Mutations in a nanobody designed against a DUF2087 domain

The target is a DUF2087 domain-containing protein from Luteipulveratus mongoliensis, or possibly one domain of it: MPAVPTVLGMSTTTPTDPTEPRKRLVVLHLIAQELTPGERYTQVEVDSRIRGLHPDVAALRRQLVDEGFVERRAGEYWRADDSAPPMAS

The starting binder is a nanobody (VHH) of 123 residues: QVQLQESGGGLVQAGSSLRLACAATGSTFSDLFFGWYRQAPGKQRGMVAIIGQNGNTVYADSVKGRFTISRDNAKNTVYLQMNSLKPEDTATYYCHAILIVFDGDDLNLLEYWGQGTQVTVSS

Backbone model:
């Protein structure tokens, strides 16, 4: 099951620290929206879509994958709004 | 480094509309994520809407379909259009900005807050 965080439920901060982990996930969720659901991308195509959002494009792409907003298999990337890559038809 | 100044709050009747504006000064407006948060007396500050660098948005369920966040990069200004206002929307509204930074592989946030503007909706 993909680790898609519950970013849409983030609404409060704790009294003793910022809700940075939840805000970080909201930021990554918004960045993932640069990719169209159901489409497959090469690494270069992902980087082209997110280039300009931060100078360290590779770190940003890695965070999207590590936090479960983007899935990767066999050199292809896609948004993690389902648990498997779309079947080529 | 980034300063945020809200405007447009006030007292209005239920069902009315208001438009909040947040003027941002400092460099790098286009690099920032922006949001509106609100806090009513006795409640925690809660997210209302967030907008990304390229205009992608997320909204709290309680405001979907009534509120619209937007940004004008030419004017360094973020807006919150609030339609069909309800008494439960009464709160102090805060402009919020985020700059993402990496420390190695760690994604961190630099956050900036405005002073807040009061919105009061009477029945």

The site includes helical target residues from Glu20 to Glu34 and from Ala59 to Gln63, plus the loop around Leu53 and His54. Numbering is sequential along each chain rather than by an antibody scheme. All structures and outcomes are computed, with binding predicted from a model's rating of the interface and never measured. Each round mutates the binder and is compared with the working design, the best so far.

Round 1 combines N56L and D105Y. In CDR2, Asn56 hydrogen bonds to the target's Glu34 and Leu30 backbone, while Asp105 in CDR3 forms a salt bridge with target Arg62. The variant is expected to be a much weaker binder. The pose shifts, Leu56 meets only target Gln33, and Tyr105 rests against Arg62. Losing these polar links may be responsible.

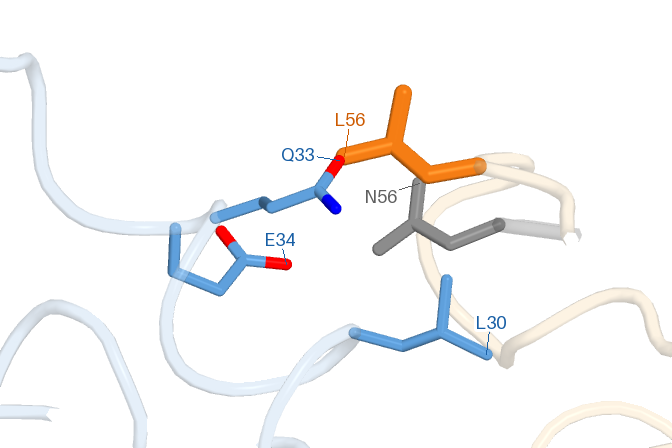
N56L beside target Leu30, Gln33 and Glu34, with the old side chain gray, the new one orange and target residues blue. Here and below, any dashes link polar atoms that lie close in one sampled model; the text follows the consensus of the predictions, so the two can differ.

Round 2 introduces I100F and D105G in CDR3, where Ile100 lies against target His54 and Asp105 pairs with target Arg62. The result is far inferior by the score, and the model cannot place the binder reliably. A bulky ring may crowd the His54 loop, or glycine may loosen CDR3.

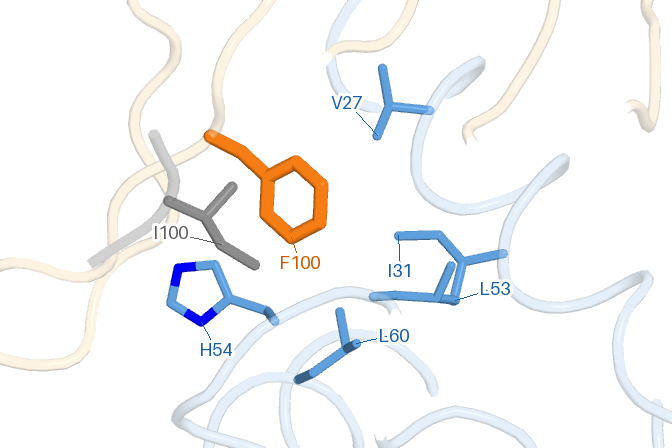
I100F among target Val27, Ile31, Leu53, His54 and Leu60.

Round 3 changes CDR3 with I98V and L107P. Ile98 contacts target Val27, and Leu107 contacts target Arg24, Leu28 and Gln63. A much weaker binder is expected. In a different pose, Val98 only grazes target Leu30, and Pro107 meets Arg24 and Val27. Shorter side chains probably cover the helix less well, and proline may distort the loop.

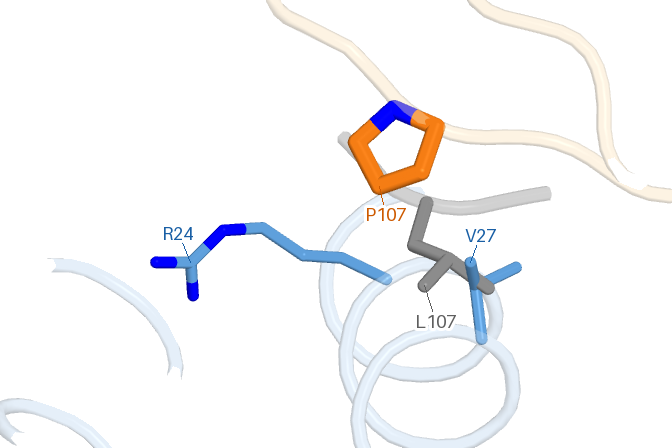
L107P near target Arg24 and Val27, with the old binder overlaid on the new pose.

Round 4 pairs G52A with F102L. Gly52 in CDR2 brushes target Leu30, while Phe102 in CDR3 sits among target His54, Ala59, Leu60 and Gln63. By the score, the variant is far inferior. Ala52 remains marginal and Leu102 loses Gln63, suggesting that leucine underfills this pocket, although the alanine could contribute.

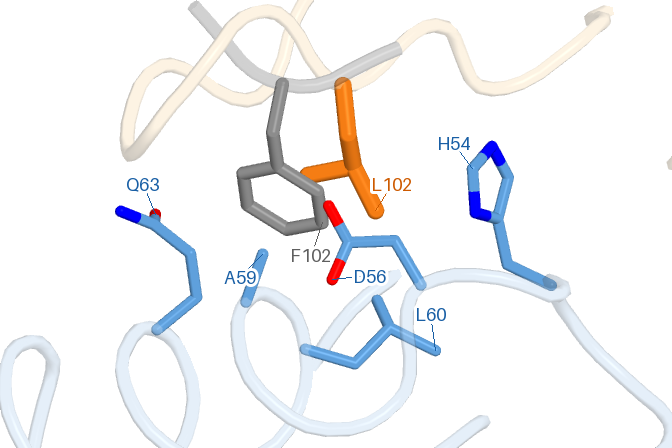
F102L among target His54, Ala59, Leu60 and Gln63.

Round 5 tests N56R and L107M. Asn56 hydrogen bonds to the target's Leu30 backbone and Glu34, and Leu107 lies against target Arg24, Leu28 and Gln63. The variant is expected to be a stronger binder and becomes the working design. In a shifted pose, Arg56 forms a salt bridge with Glu34, and Met107 extends its contacts to target Val27. Charge pairing and a flexible hydrophobic chain are both plausible contributors.

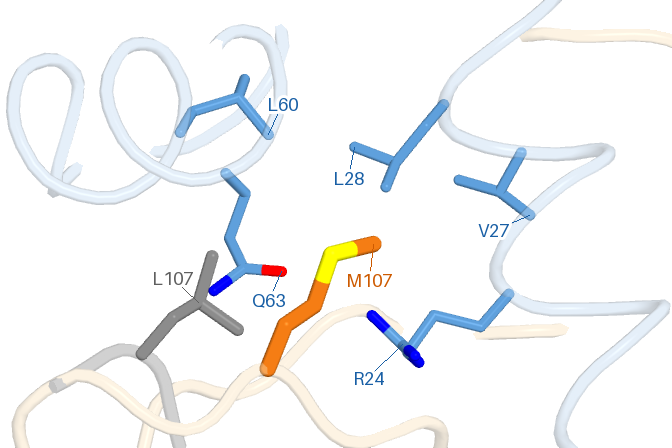
L107M among target Arg24, Val27, Leu28 and Gln63.

Round 6 makes N54H and E111R. Asn54 in CDR2 hydrogen bonds to target Glu34, while Glu111 in CDR3 pairs with target Lys23 but lies near the like-charged target Asp17. This design is inferior by the score. The pose shifts, and His54 of the binder keeps the Glu34 bond. Arg111 bridges to target Asp17 and Glu20 but faces the positive Lys23, a repulsion that may outweigh the gains.

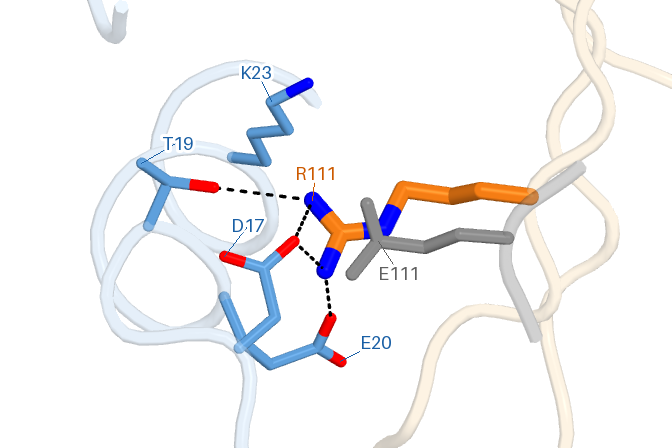
E111R near target Asp17, Glu20 and Lys23.

Round 7 combines F102H and E111N, replacing the ring beside target Leu60 and the acid paired with target Lys23. The variant is expected to be a much weaker binder, and no dependable pose emerges. A more polar ring may suit the pocket poorly, and asparagine cannot form the salt bridge.

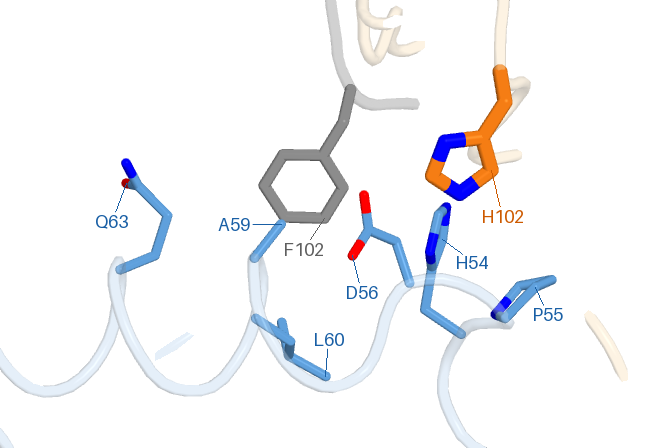
F102H overlaid on the earlier pose, near target His54, Ala59, Leu60 and Gln63.

Round 8 introduces I51M in CDR2 and N108E in CDR3, where neither original residue touches the target steadily. A weaker binder is expected. The pose shifts, Met51 skims target Leu30, and Glu108 finds no lasting partner. These contacts do not explain the decline.

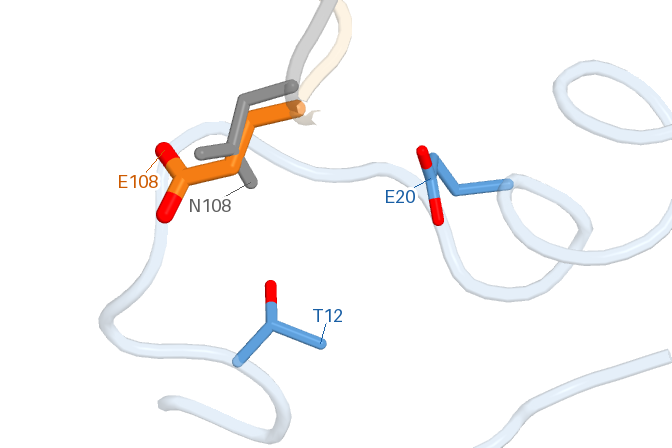
N108E with target Thr12 and Glu20.

Round 9 tests F102I and L109N in CDR3. Phe102 occupies the pocket by target Leu60, and Leu109 lies against target Lys23 and Arg24. The pair is far inferior by the score and leaves the binder's position uncertain. Isoleucine may fit the pocket poorly, while asparagine offers little to the hydrocarbon stems of lysine and arginine.

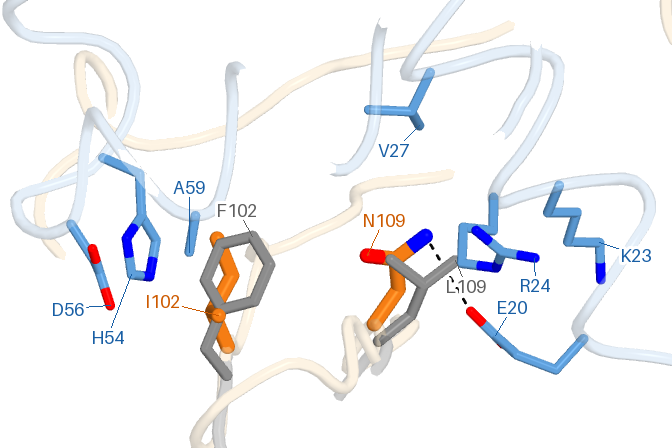
F102I and L109N with target Lys23, Arg24, His54 and Ala59.

Round 10 pairs D105L with N108S. Asp105 bridges to target Arg62, and Asn108 has no stable contact. The score is about level, so the working design stays. Leu105 rests against Arg62 and keeps the backbone hydrogen bond to target Gln63, while Ser108 brushes target Glu20. The salt bridge therefore appears dispensable.

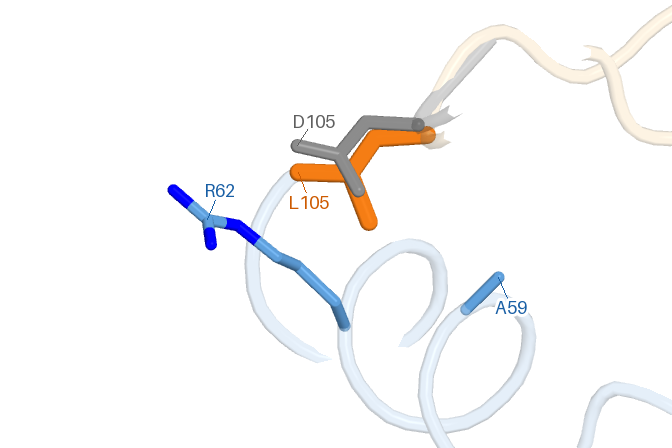
D105L beside target Ala59 and Arg62.

Round 11 makes F102Y and N108D, altering the ring in the target's Leu60 pocket and an asparagine without a steady partner. The variant is expected to be a much weaker binder. Yet Tyr102 retains the pocket contacts and Asp108 gains a salt bridge with target Arg24, so contacts give no explanation. The hydroxyl may be unwelcome, or an acid at 108 may be, as round 8 also allows.

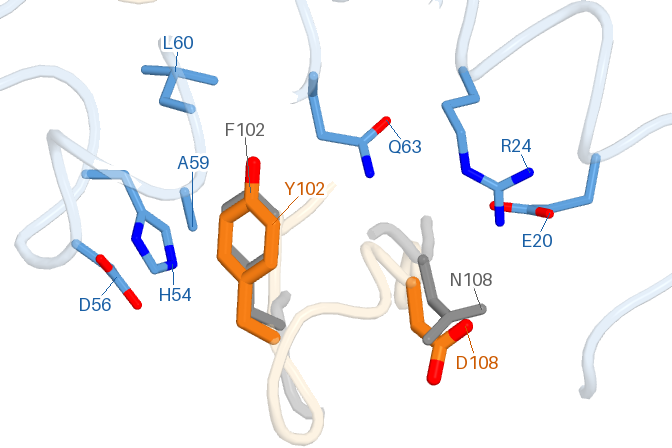
F102Y and N108D with target Arg24, His54, Ala59, Leu60 and Gln63.

Round 12 swaps two CDR2 residues through N54R and R56N. Asn54 hydrogen bonds to target Glu34, and Arg56 forms a salt bridge with it. Predicted binding is essentially unchanged, and the swap is not kept. Arg54 takes over the bridge and bonds to the target backbone at Arg49 and Arg51, while Asn56 bonds to the target's Gln33 and Leu30 backbone. Either position seems able to supply the positive charge.

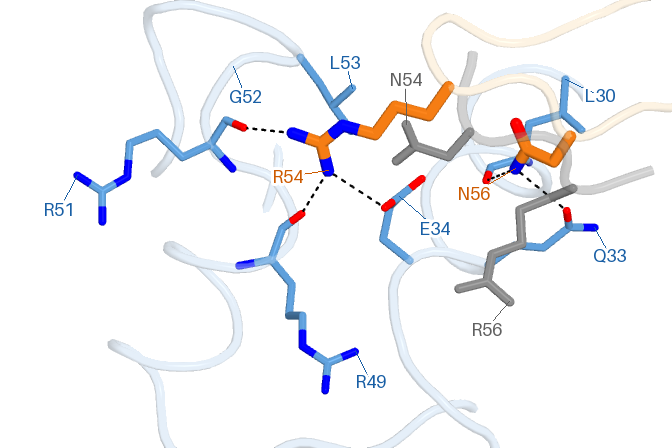
N54R and R56N with target Leu30, Gln33, Glu34, Arg49 and Arg51.

Round 13 introduces Q53R and T57I in CDR2. Gln53 hydrogen bonds to the backbone of target Leu53, and Thr57 lightly touches target Leu30 and Gln33. The variant is inferior by the score. In a shifted pose, Arg53 keeps that bond and adds one to the target's Gly52 backbone, while Ile57 only grazes Leu30. The contacts offer no clear cause.

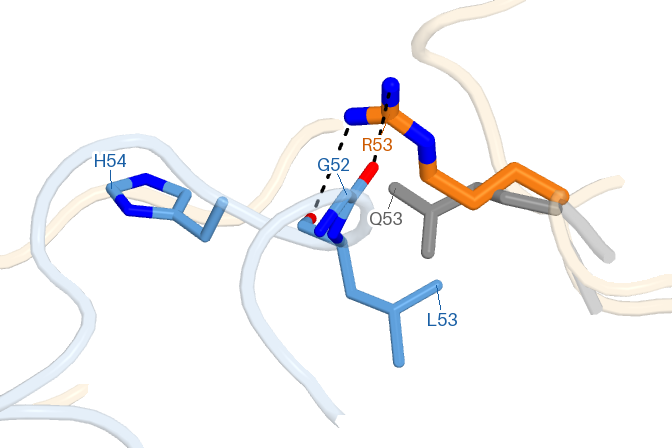
Q53R beside target Gly52, Leu53 and His54.

Round 14 combines F34V in CDR1 with I50L in CDR2. Phe34 makes no steady target contact, and Ile50 touches target Val26 and Leu30. A stronger binder is expected, and this becomes the working design. Val34 still makes no steady contact, while Leu50 meets target Val27 and Leu30. As the pose shifts, binder Phe33 reaches target Leu53, Arg56 reaches Leu30, and the Thr57 backbone bonds to target Gln33. Either mutation could be helping the binder settle against the helix.

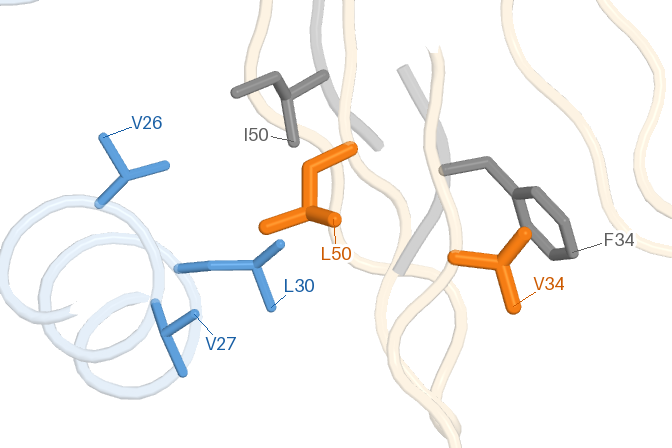
I50L and F34V with target Val26, Val27 and Leu30.

Round 15 tests S30K and N54L. Ser30 in CDR1 has no lasting contact, and Asn54 hydrogen bonds to target Glu34. The variant is comparable by the score and is not adopted. Lys30 finds no partner, and Leu54 lies against Glu34 and target Leu53. The hydrogen bond seems expendable, perhaps because Arg56 already pairs with Glu34.

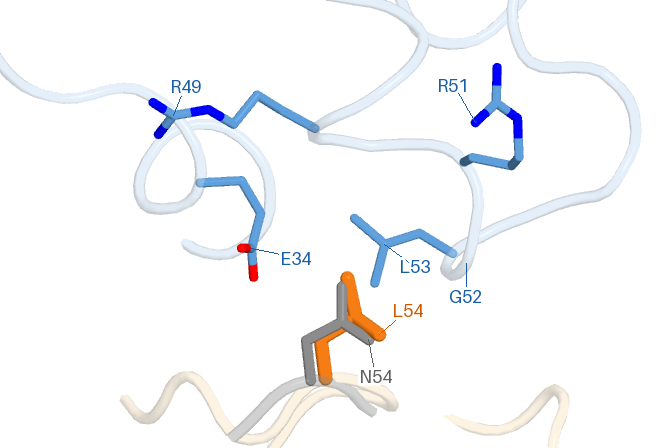
N54L near target Glu34, Arg51 and Leu53.

Round 16 makes V101G and L109K in CDR3. Val101 skims target His54, and Leu109 covers target Lys23 and Arg24. The variant is expected to be a much weaker binder, and the model settles on no reliable arrangement. Lysine would bring positive charge to a basic patch, and glycine may make the loop too mobile.

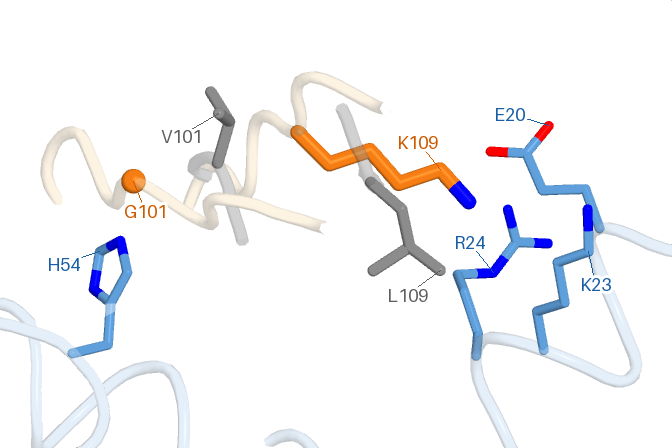
L109K and V101G overlaid on the earlier pose, with target Lys23, Arg24 and His54.

Round 17 pairs L50D with F102N. Leu50 contacts target Val27 and Leu30, and Phe102 sits in the pocket by target Leu60. The outcome is far inferior by the score, with no trustworthy placement. Both mutations put small polar groups at largely hydrophobic contacts, where shedding water would probably be costly.

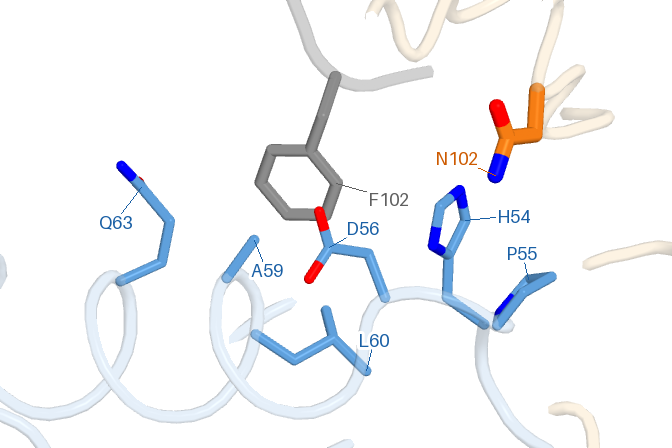
F102N overlaid on the earlier pose, near target His54, Ala59, Leu60 and Gln63.

Round 18 introduces Y59L and L109D. Tyr59 in CDR2 has no steady contact, while Leu109 rests on target Lys23 and Arg24. A much weaker binder is expected. The pose shifts, and neither new residue holds a contact. Despite its complementary charge, aspartate does not engage the basic pair, suggesting that position 109 works through nonpolar contact.

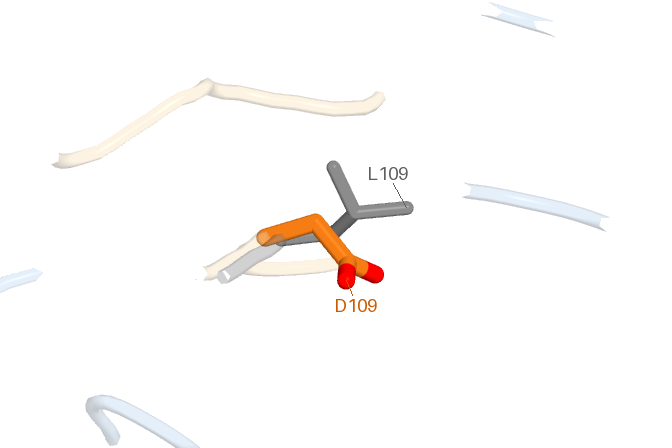
L109D with the old binder overlaid on the new pose, and no target residue close enough to draw.

The best design overall comes from round 14 and carries F34V, I50L, N56R and L107M. It is expected to be a stronger binder than the start, and its interface is predicted with confidence.

Its sequence is: QVQLQESGGGLVQAGSSLRLACAATGSTFSDLFVGWYRQAPGKQRGMVALIGQNGRTVYADSVKGRFTISRDNAKNTVYLQMNSLKPEDTATYYCHAILIVFDGDDMNLLEYWGQGTQVTVSS

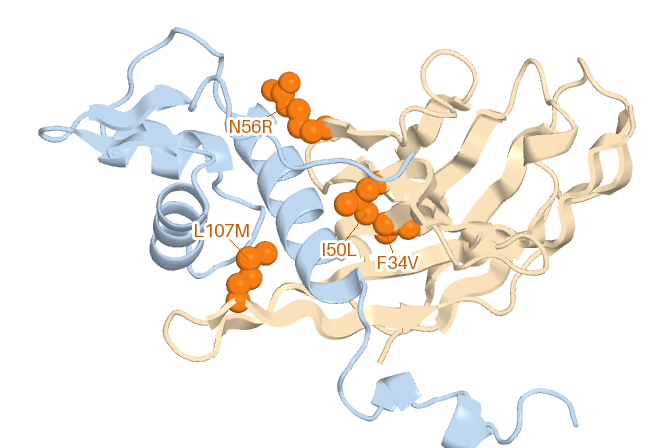
The final complex, with the target pale blue, the binder pale orange and the mutated side chains as orange spheres.

The predictions favor hydrophobic cover for target Val27, Leu28, Leu30 and Ile31, supplied by binder Phe33, Leu50, Ile98, Ile100 and Met107. They also favor phenylalanine at binder position 102, among target His54, Ala59, Leu60 and Gln63, and leucine at 109, against target Lys23 and Arg24. Every variant replacing either residue fares far worse, although each carries a second mutation.

Around this core, the predictions favor an arginine at binder position 56 or 54 for target Glu34, and glutamate at 111 for target Lys23. Binder positions 54 and 105 appear to tolerate leucine. They disfavor polar or charged replacements at 50, 102 and 109, and designs with glycine or proline substitutions in CDR3 or an acid at 108. An added salt bridge or hydrogen bond is not by itself a sign of stronger predicted binding.